# Side-chain edits in a minibinder against a STAS domain protein

The target is a STAS domain-containing protein from Gammaproteobacteria. Its binding site is mostly helical, with hydrophobic side chains lying among charged ones and a few loops alongside.

Target sequence: MQNGKILIAENQGVYVLKFMGDVRLTLCSTIDALLKRIFCQGCLKSVVIDLTETEGIDSTALGLLAKIAVSTKGQISQKPTIISTREDITRILISMGFEHYFLMVHEPIELNQPLTEAPILDECVESIRQKVIDAHRVLMGLNPHNKEEFAPVVFALESCQPNITSH

The starting design is an 88-residue minibinder: SNKNRLPFKLPDEILERLIEKFRKLAEDSKYRESFLKKKGLSPKELAKFAKGFRRFLKRNLSSFENKKLAKEYIKEVKKAIDVLEELA

Modelled complex:
Amino acid sequence: MQNGKILIAENQGVYVLKFMGDVRLTLCSTIDALLKRIFCQGCLKSVVIDLTETEGIDSTALGLLAKIAVSTKGQISQKPTIISTREDITRILISMGFEHYFLMVHEPIELNQPLTEAPILDECVESIRQKVIDAHRVLMGLNPHNKEEFAPVVFALESCQPNITSH
Amino acid sequence: SNKNRLPFKLPDEILERLIEKFRKLAEDSKYRESFLKKKGLSPKELAKFAKGFRRFLKRNLSSFENKKLAKEYIKEVKKAIDVLEELA
């Protein structure tokens, strides 16, 4: 499985985010920074998420993708699009309730925009802990099954604070 | 199968802190009493949350790079659950 990376394109308010390889915790800071960039500019038209070369995805990354749908709903009426052609990835997305929040496309779509690699951001463990908490709260908000599944995760992480003054 | 694999990961440092916290909850009654009071939880309520996260980690073991550390948490939190249930 390849190390994960994120390619991005933007053209006149249309954003394409392509996720490649093993999309997991190590990318959470990069994803969060991209979300802030996308939703701070005020001229958003659409977001397309390309998972066709995604080999794995964890729940933190899923929560950050779900945050795209929640954030888009506040700015435009059209749902963001997910392109997912692998059955294993598509099943994970459906199991989290994503078909109700995204327009899901199961065939490749040619995107005629040059993509650039987003830099991998380095953050402290405490910042990562907060992003994990926030991502799982977003997943919990999608449906009652997710709420039940992830509530113990959020509790555990909220109950675990670093000793930032001595270690 | 994909049905049995939940996609979840944590930094090892966070798992290490959770392990130490639950080791203290199992072994140090003064720490345990202070923790329960600070969180406003009964022993039964804390045991319920600890069980939930333990189950979640067990289902997600294949997702961890450091499976040994995740297994250590699963083992150590069981001790704390047993103590908390005895107090309930």
């Amino acid at each position: 499985m390849q190390n994960g990376k994120i390619l991005i394109a933007e053209n006149q308010g249309v954003y394409v985010l392509k996720f490649m390889g093993d999309v997991r915790l190590t990318l959470c800071s990069t994803i969060d920074a991209l979300l802030k960039r996308i939703f701070c500019q005020g001229c958003l038209k659409s977001v397309v998420i390309d998972l066709t070369e995604t080999e794995g995805i964890d729940s933190t990354a899923l929560g950050l993708l779900a945050k795209i749908a929640v954030s888009t709903k506040g700015q435009i009426s059209q749902k963001p699009t997910i392109i997912s052609t692998r059955e294993d990835i598509t099943r994970i997305l459906i199991s989290m309730g994503f078909e109700h929040y995204f327009l899901m496309v199961h065939e490749p779509i040619e995107l005629n925009q040059p993509l650039t690699e987003a830099p991998i951001l380095d953050e402290c463990v405490e910042s990562i802990r907060q992003k994990v908490i926030d991502a799982h709260r977003v997943l919990m908000g999608l449906n009652p099954h997710n709420k039940e599944e992830f509530a113990p995760v959020v509790f555990a992480l909220e109950s675990c604070q670093p000793n930032i003054t001595s270690h | 199968s994909n049905k049995n694999r939940l996609p979840f990961k944590l930094p090892d440092e966070i798992l290490e802190r959770l392990i130490e916290k639950f080791r203290k909850l199992a072994e140090d009654s003064k720490y345990r009493e202070s923790f329960l009071k600070k969180k406003g939880l009964s022993p039964k309520e804390l045991a319920k949350f600890a069980k939930g996260f333990r189950r979640f980690l067990k289902r997600n073991l294949s997702s961890f790079e450091n499976k040994k550390l995740a297994k250590e948490y699963i083992k150590e939190v069981k001790k704390a659950i047993d103590v908390l249930e005895e107090l309930a």

The structures and binding outcomes here are all predictions, with no laboratory measurement behind them. Each candidate is made from the best design so far, called the parent, and compared with it.

## F49I

Binder Phe49, in helix 3, rests against target Phe155. Does F49I affect binding?

It doesn't appear to in the prediction, so the parent stays. Ile49 still meets target Phe155, which suggests that this contact needs a hydrophobic side chain more than a ring.

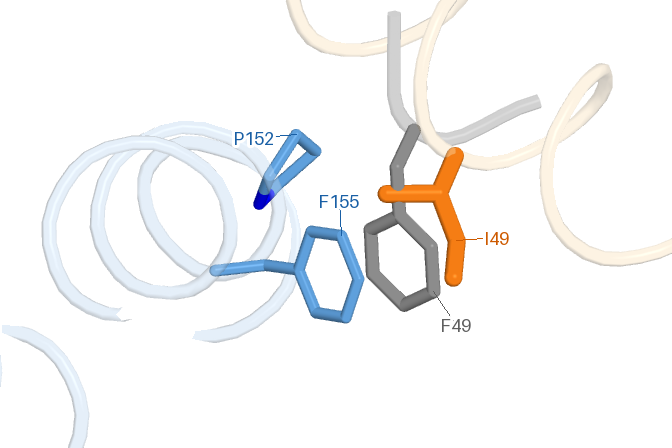
F49I beside target Pro152 and Phe155, with the old side chain gray, the new one orange and target residues blue. In every panel, a dashed line is a polar contact in that particular model; some don't hold up in repeat predictions, and the text doesn't count them.

## R17W+L41I

Binder Arg17, in helix 1, touches target Pro162 and sits near the like charge of Arg129, while binder loop residue Leu41 meets target Phe155. Is R17W+L41I an improvement?

No, it is a predicted regression. Trp17 lies against target Val125, Glu126 and Arg129, but Ile41 hardly reaches Phe155. Looser packing there may be the cost, though neither edit is tested alone.

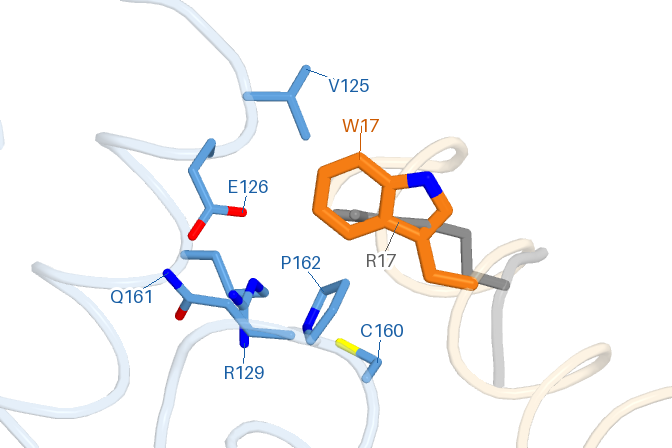
R17W near target Val125, Glu126, Arg129 and Pro162.

## K39R

Binder Lys39, in helix 2, only grazes target Glu158 and Ser159. Compared with the parent, does K39R bind better?

No, predicted binding is on a par. Arg39 forms a hydrogen bond to the backbone of target Ser159, but at the interface rim this may merely replace a bond to water.

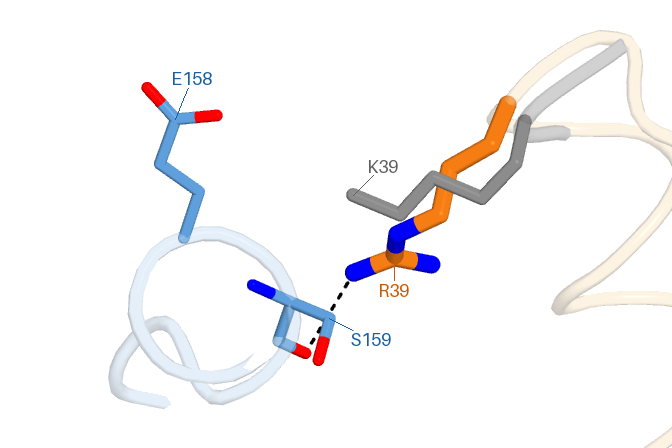
K39R beside target Glu158 and Ser159.

## L6P

Leu6, in the binder's N-terminal loop, has no lasting contact with the target. Does L6P change how the binder binds?

It seems to: predicted binding improves greatly, and this candidate becomes the parent. Pro6 nestles against target Asp58, Ser59, Leu62, Ile92 and Met96. Nearby, binder Asn4 gains hydrogen bonds to target Arg91 and Ser95, and binder Arg5 bonds to the Ser95 backbone. Proline restricts the backbone, so it probably holds the loop in a shape that fits this patch.

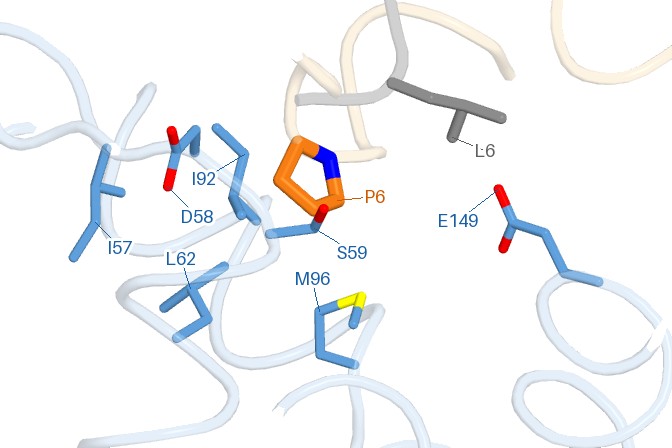
L6P among target Asp58, Ser59, Leu62, Ile92 and Met96.

## K9R

Binder loop residue Lys9 forms a salt bridge with target Asp22 but also lies against the positive Arg24. Does K9R represent an improvement?

No, computed binding is neither better nor worse. Arg9 pairs with target Asp58 instead and remains beside Arg24, so the balance of attraction and repulsion probably changes little.

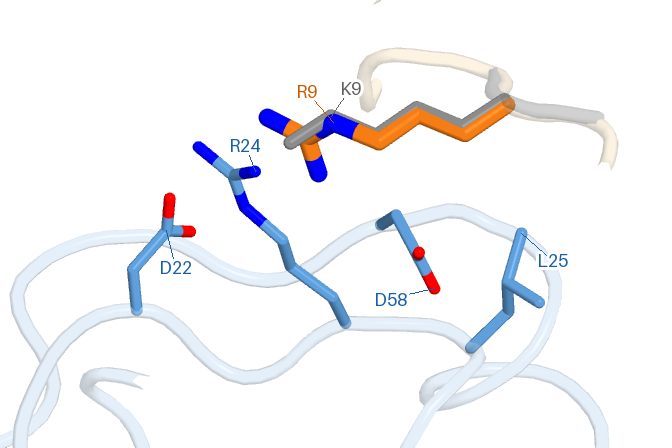
K9R near target Asp22, Arg24 and Asp58.

## K21S

Binder Lys21, in helix 1, touches target Ser159 and hydrogen-bonds to its backbone. Does the K21S version outdo the parent?

No, the two are modelled as about equal. Ser21 touches target Cys160, and elsewhere the binder gains hydrophobic contacts while its Arg5 loses hydrogen bonds. These changes may offset one another.

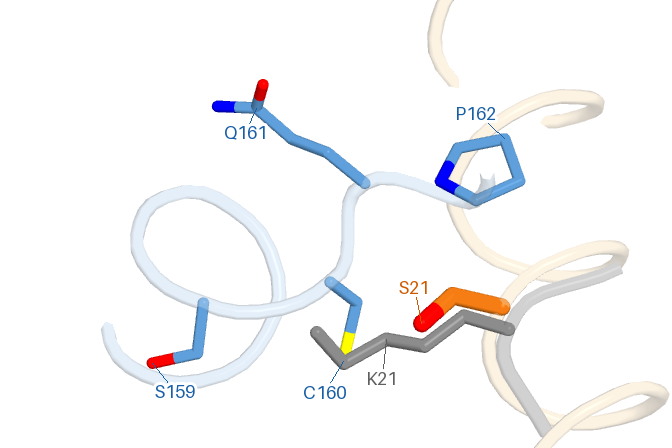
K21S beside target Ser159 and Cys160.

## I14D+R59Y

Binder Ile14, in helix 1, lies against target Val125 and Arg129, and binder Arg59, in helix 3, forms a salt bridge with target Glu149. Does I14D+R59Y affect binding?

It seems to: predicted binding weakens sharply. Asp14 forms a salt bridge with target Arg129 and touches Cys160 but leaves Val125, while Tyr59 finds no stable partner. Putting a charge in a hydrophobic contact and removing the Glu149 bridge could both hurt, and their shares cannot be separated.

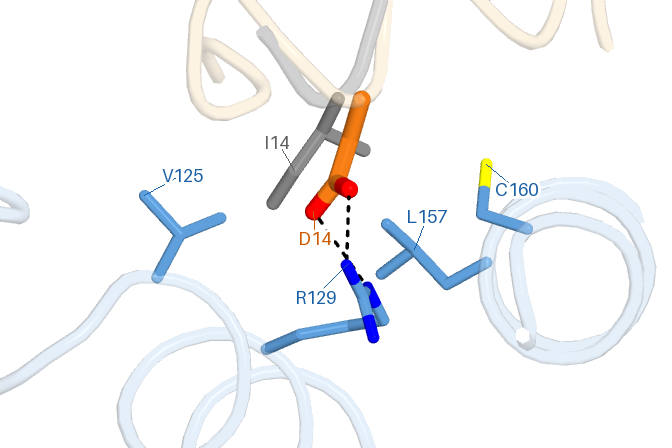
I14D near target Val125, Arg129 and Cys160.

## F8Y

Binder loop residue Phe8 sits against target His136 and Val153. Is F8Y a step forward?

No, it is a large predicted regression. Tyr8 touches target Val132 and His136 but loses Val153, and binder Phe53 loses target Pro152. The added hydroxyl probably fits poorly in a snug, largely nonpolar pocket.

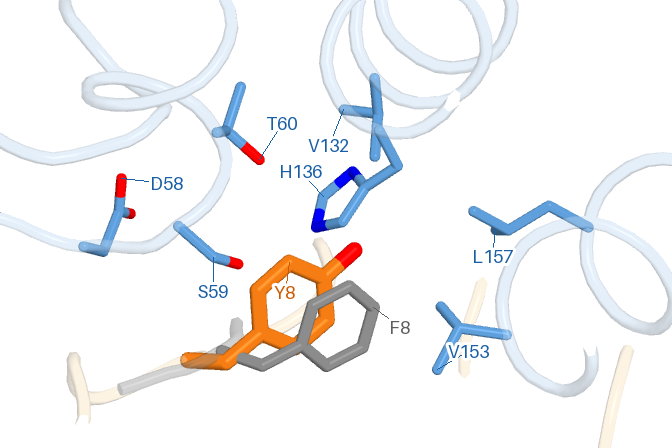
F8Y among target Val132, His136, Val153 and Leu157.

## F8V

F8V puts a smaller side chain in place of the same binder ring that meets target His136 and Val153. Does it bind better than the parent?

No, predicted binding declines. Val8 touches target Phe150 instead, and binder Phe53 loses target Pro152 and Val153. Being hydrophobic is apparently not enough, as valine is probably too short to fill the space.

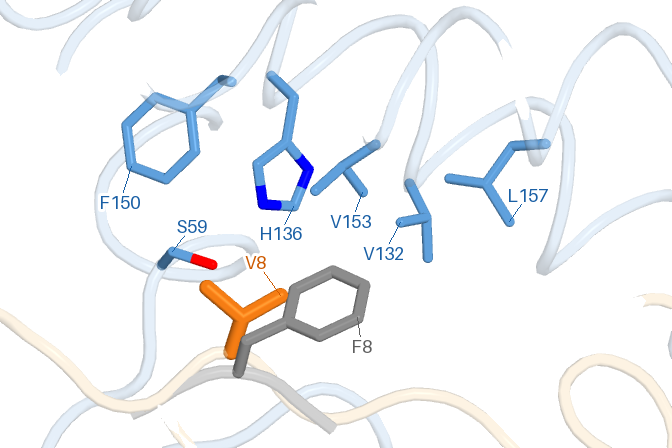
F8V near target His136, Phe150 and Val153.

## P6I

Pro6, in the binder's loop, contacts target Asp58, Ser59, Leu62, Ile92 and Met96. Does P6I make a difference?

It seems to: computed binding is far weaker. Ile6 keeps target Ser59, Ile92 and Met96 but loses Asp58 and Leu62, and binder Asn4 loses its hydrogen bonds to target Arg91 and Ser95. Since leucine and isoleucine both fall well short, proline's ring and backbone constraint probably matter more than hydrophobic bulk.

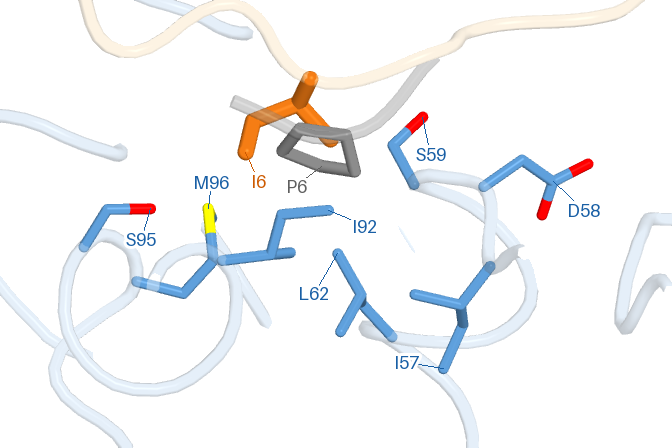
P6I among target Asp58, Ser59, Leu62, Ile92 and Met96.

## N4W

Binder loop residue Asn4 touches and hydrogen-bonds to target Arg91, and its backbone bonds to Ser95. Is N4W an improvement?

No, the prediction is a step backward. Trp4 lies against target Arg91 and Ile92 and keeps the backbone bond, but the hydrogen bond to Arg91 goes, as does one from binder Arg5 to target Asn146. The extra bulk apparently fails to make up for the polar fit.

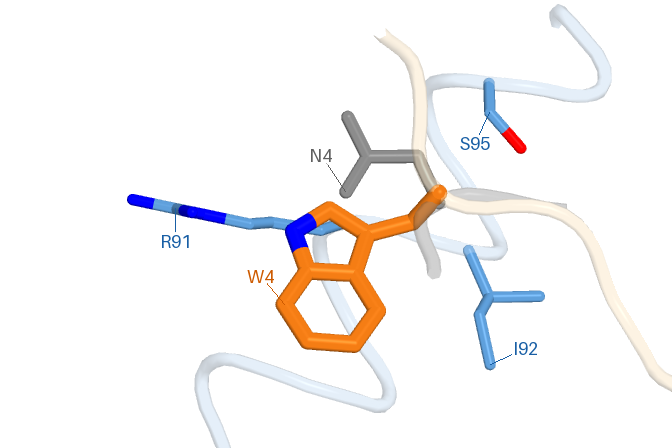
N4W beside target Arg91, Ile92 and Ser95.

## F8N+F53N

Binder Phe8 meets target His136 and Val153 from the loop, while binder Phe53 covers target Pro152, Val153 and Ala156 from helix 3. Does F8N+F53N bind better than the parent?

No, predicted binding declines steeply. The binder cannot be placed reliably on the target, so the new contacts are unknown. Swapping both rings for small polar groups plausibly strips out the hydrophobic center of the interface.

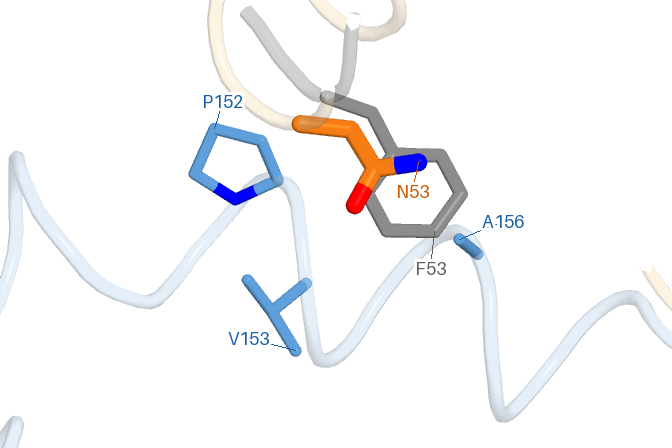
F53N with target Pro152, Val153 and Ala156.

## K9D+K21L

Binder Lys9, in the loop, pairs with target Asp22 beside the positive Arg24, and binder Lys21, in helix 1, touches and hydrogen-bonds to target Ser159. Does K9D+K21L affect binding?

It seems to: predicted binding improves, and both edits pass into the new parent. Asp9 only brushes target Arg24 and Leu25, while Leu21 rests on Ser159 without the hydrogen bond. Relief of repulsion near Arg24 and a more hydrophobic contact at Ser159 are both plausible, but neither edit can take the credit alone.

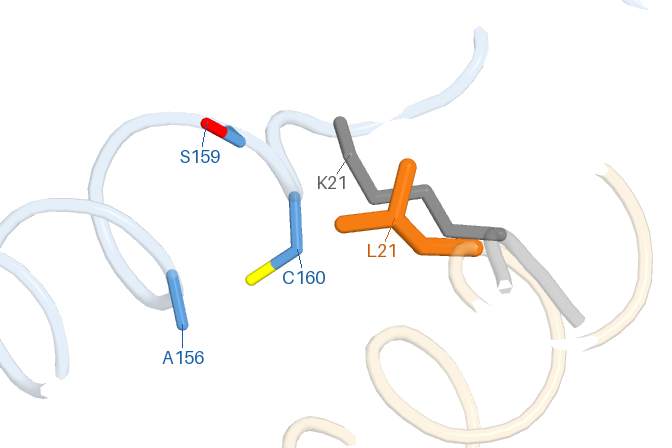
K21L near target Ala156, Ser159 and Cys160.

## Y73L

Binder Tyr73, in helix 4, makes only glancing contact with target Ala156. Does Y73L represent an improvement?

Yes, a predicted improvement, and this candidate becomes the parent. Leu73 has no persistent target contact. Elsewhere, binder Phe8 gains target Val132, while binder Pro7 and Lys39 lose contacts. These shifts do not clearly explain the gain, which might come from packing within the binder.

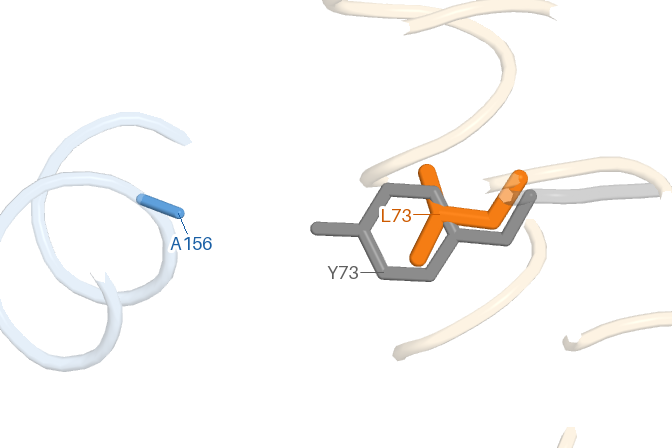
Y73L with target Ala156.

## F49I+F56M

In binder helix 3, Phe49 meets target Phe155, and Phe56 meets target Glu149, Phe150 and Val153. Does F49I+F56M outperform the parent?

No, predicted binding is on a par. Met56 keeps the same partners, and Ile49 touches target Pro152 as well as Phe155. Both positions seem to accept nonaromatic hydrophobic side chains.

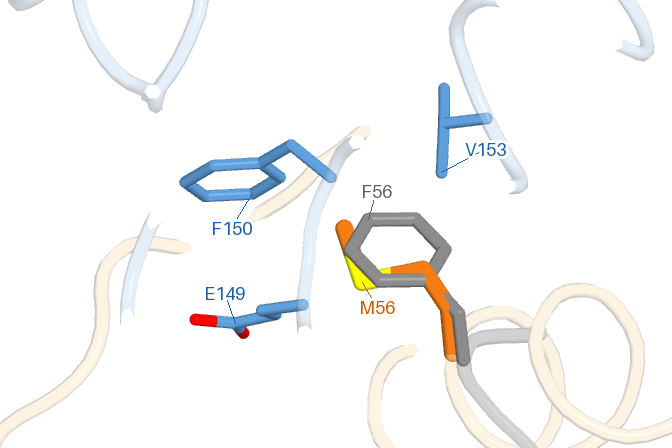
F56M beside target Glu149, Phe150 and Val153.

## K3A+R17K

Binder loop residue Lys3 skims target Arg91 and Ile92. Binder Arg17, in helix 1, forms a salt bridge with target Glu126, sits near Arg129 and touches Cys160 and Pro162. Does K3A+R17K alter binding?

It doesn't appear to in the prediction. Ala3 makes no lasting contact, while Lys17 keeps the target Glu126 bridge and the Cys160 contact. The old Lys3 probably contributes little, and lysine seems an adequate substitute for Arg17.

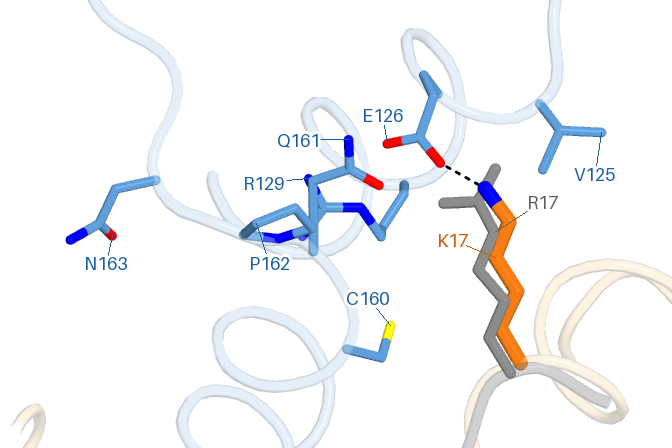
R17K near target Glu126, Arg129, Cys160 and Pro162.

## L21M

Binder Leu21, in helix 1, lies against target Ser159 and Cys160. Is L21M an improvement?

No, modelled binding is neither better nor worse. Met21 touches the same residues, probably because it is similar in size and hydrophobicity.

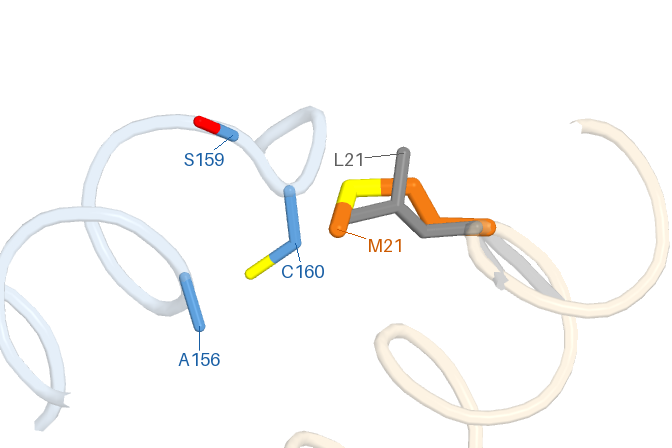
L21M beside target Ala156, Ser159 and Cys160.

## F8Y+F53P

In this parent, loop residue Phe8 contacts target Val132, His136 and Val153, and helix 3 residue Phe53 contacts target Pro152, Val153 and Ala156. Does F8Y+F53P bind better?

No, predicted binding declines. Tyr8 loses target Val132, and Pro53 loses target Val153. Tyrosine is already unfavorable alone in an earlier parent, and proline may strain the helix, though its own effect is not isolated.

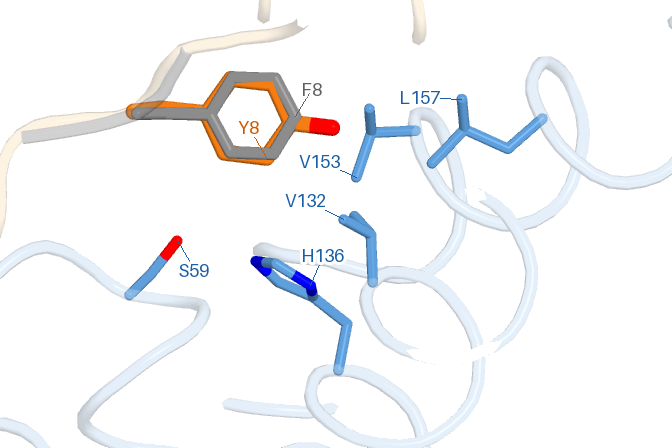
F8Y near target Val132, His136 and Val153.

## The design with L6P+K9D+K21L+Y73L

The best design in the series carries L6P+K9D+K21L+Y73L. It is predicted to bind far better than the start, and its interface is modelled with confidence.

Its sequence: SNKNRPPFDLPDEILERLIELFRKLAEDSKYRESFLKKKGLSPKELAKFAKGFRRFLKRNLSSFENKKLAKELIKEVKKAIDVLEELA

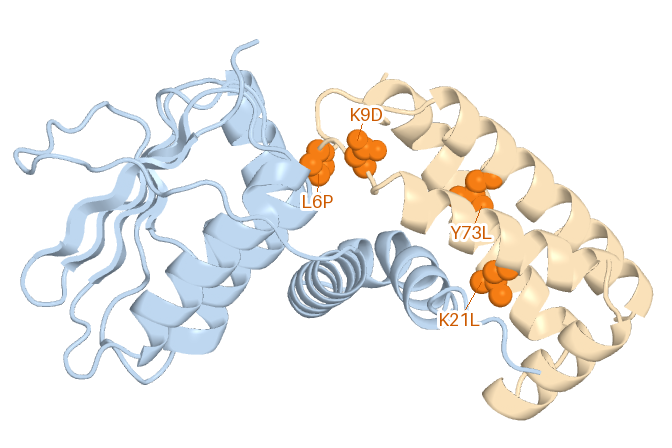
The whole final complex, with the target pale blue, the binder pale orange and side chains that differ from the start as orange spheres.

## What does this target want from a binder?

The predictions favor an N-terminal loop anchored by Pro6 and Phe8. The proline fits the target patch around Leu62, Ile92 and Met96, and the phenylalanine fits against target Val132, His136 and Val153. At binder position 4, hydrogen-bonding asparagine is preferred to tryptophan.

They also favor a hydrophobic face against the target helix running from Glu149 to Ser159. Binder Phe53 and Leu41 are worth keeping there, as is Ile14 against target Val125, although the evidence for each comes from paired edits. Binder positions 49 and 56 tolerate isoleucine and methionine respectively, and position 17 takes arginine or lysine. Asp9 and Leu21 are favored together, with methionine serving equally at 21, and Leu73 helps without steady target contact.

The predictions argue against leucine or isoleucine at binder position 6 and tyrosine or valine at position 8. Less directly, they argue against a charge at position 14 and a small polar residue or proline at position 53. An extra hydrogen bond or an exchanged salt bridge at the rim brings no clear predicted gain.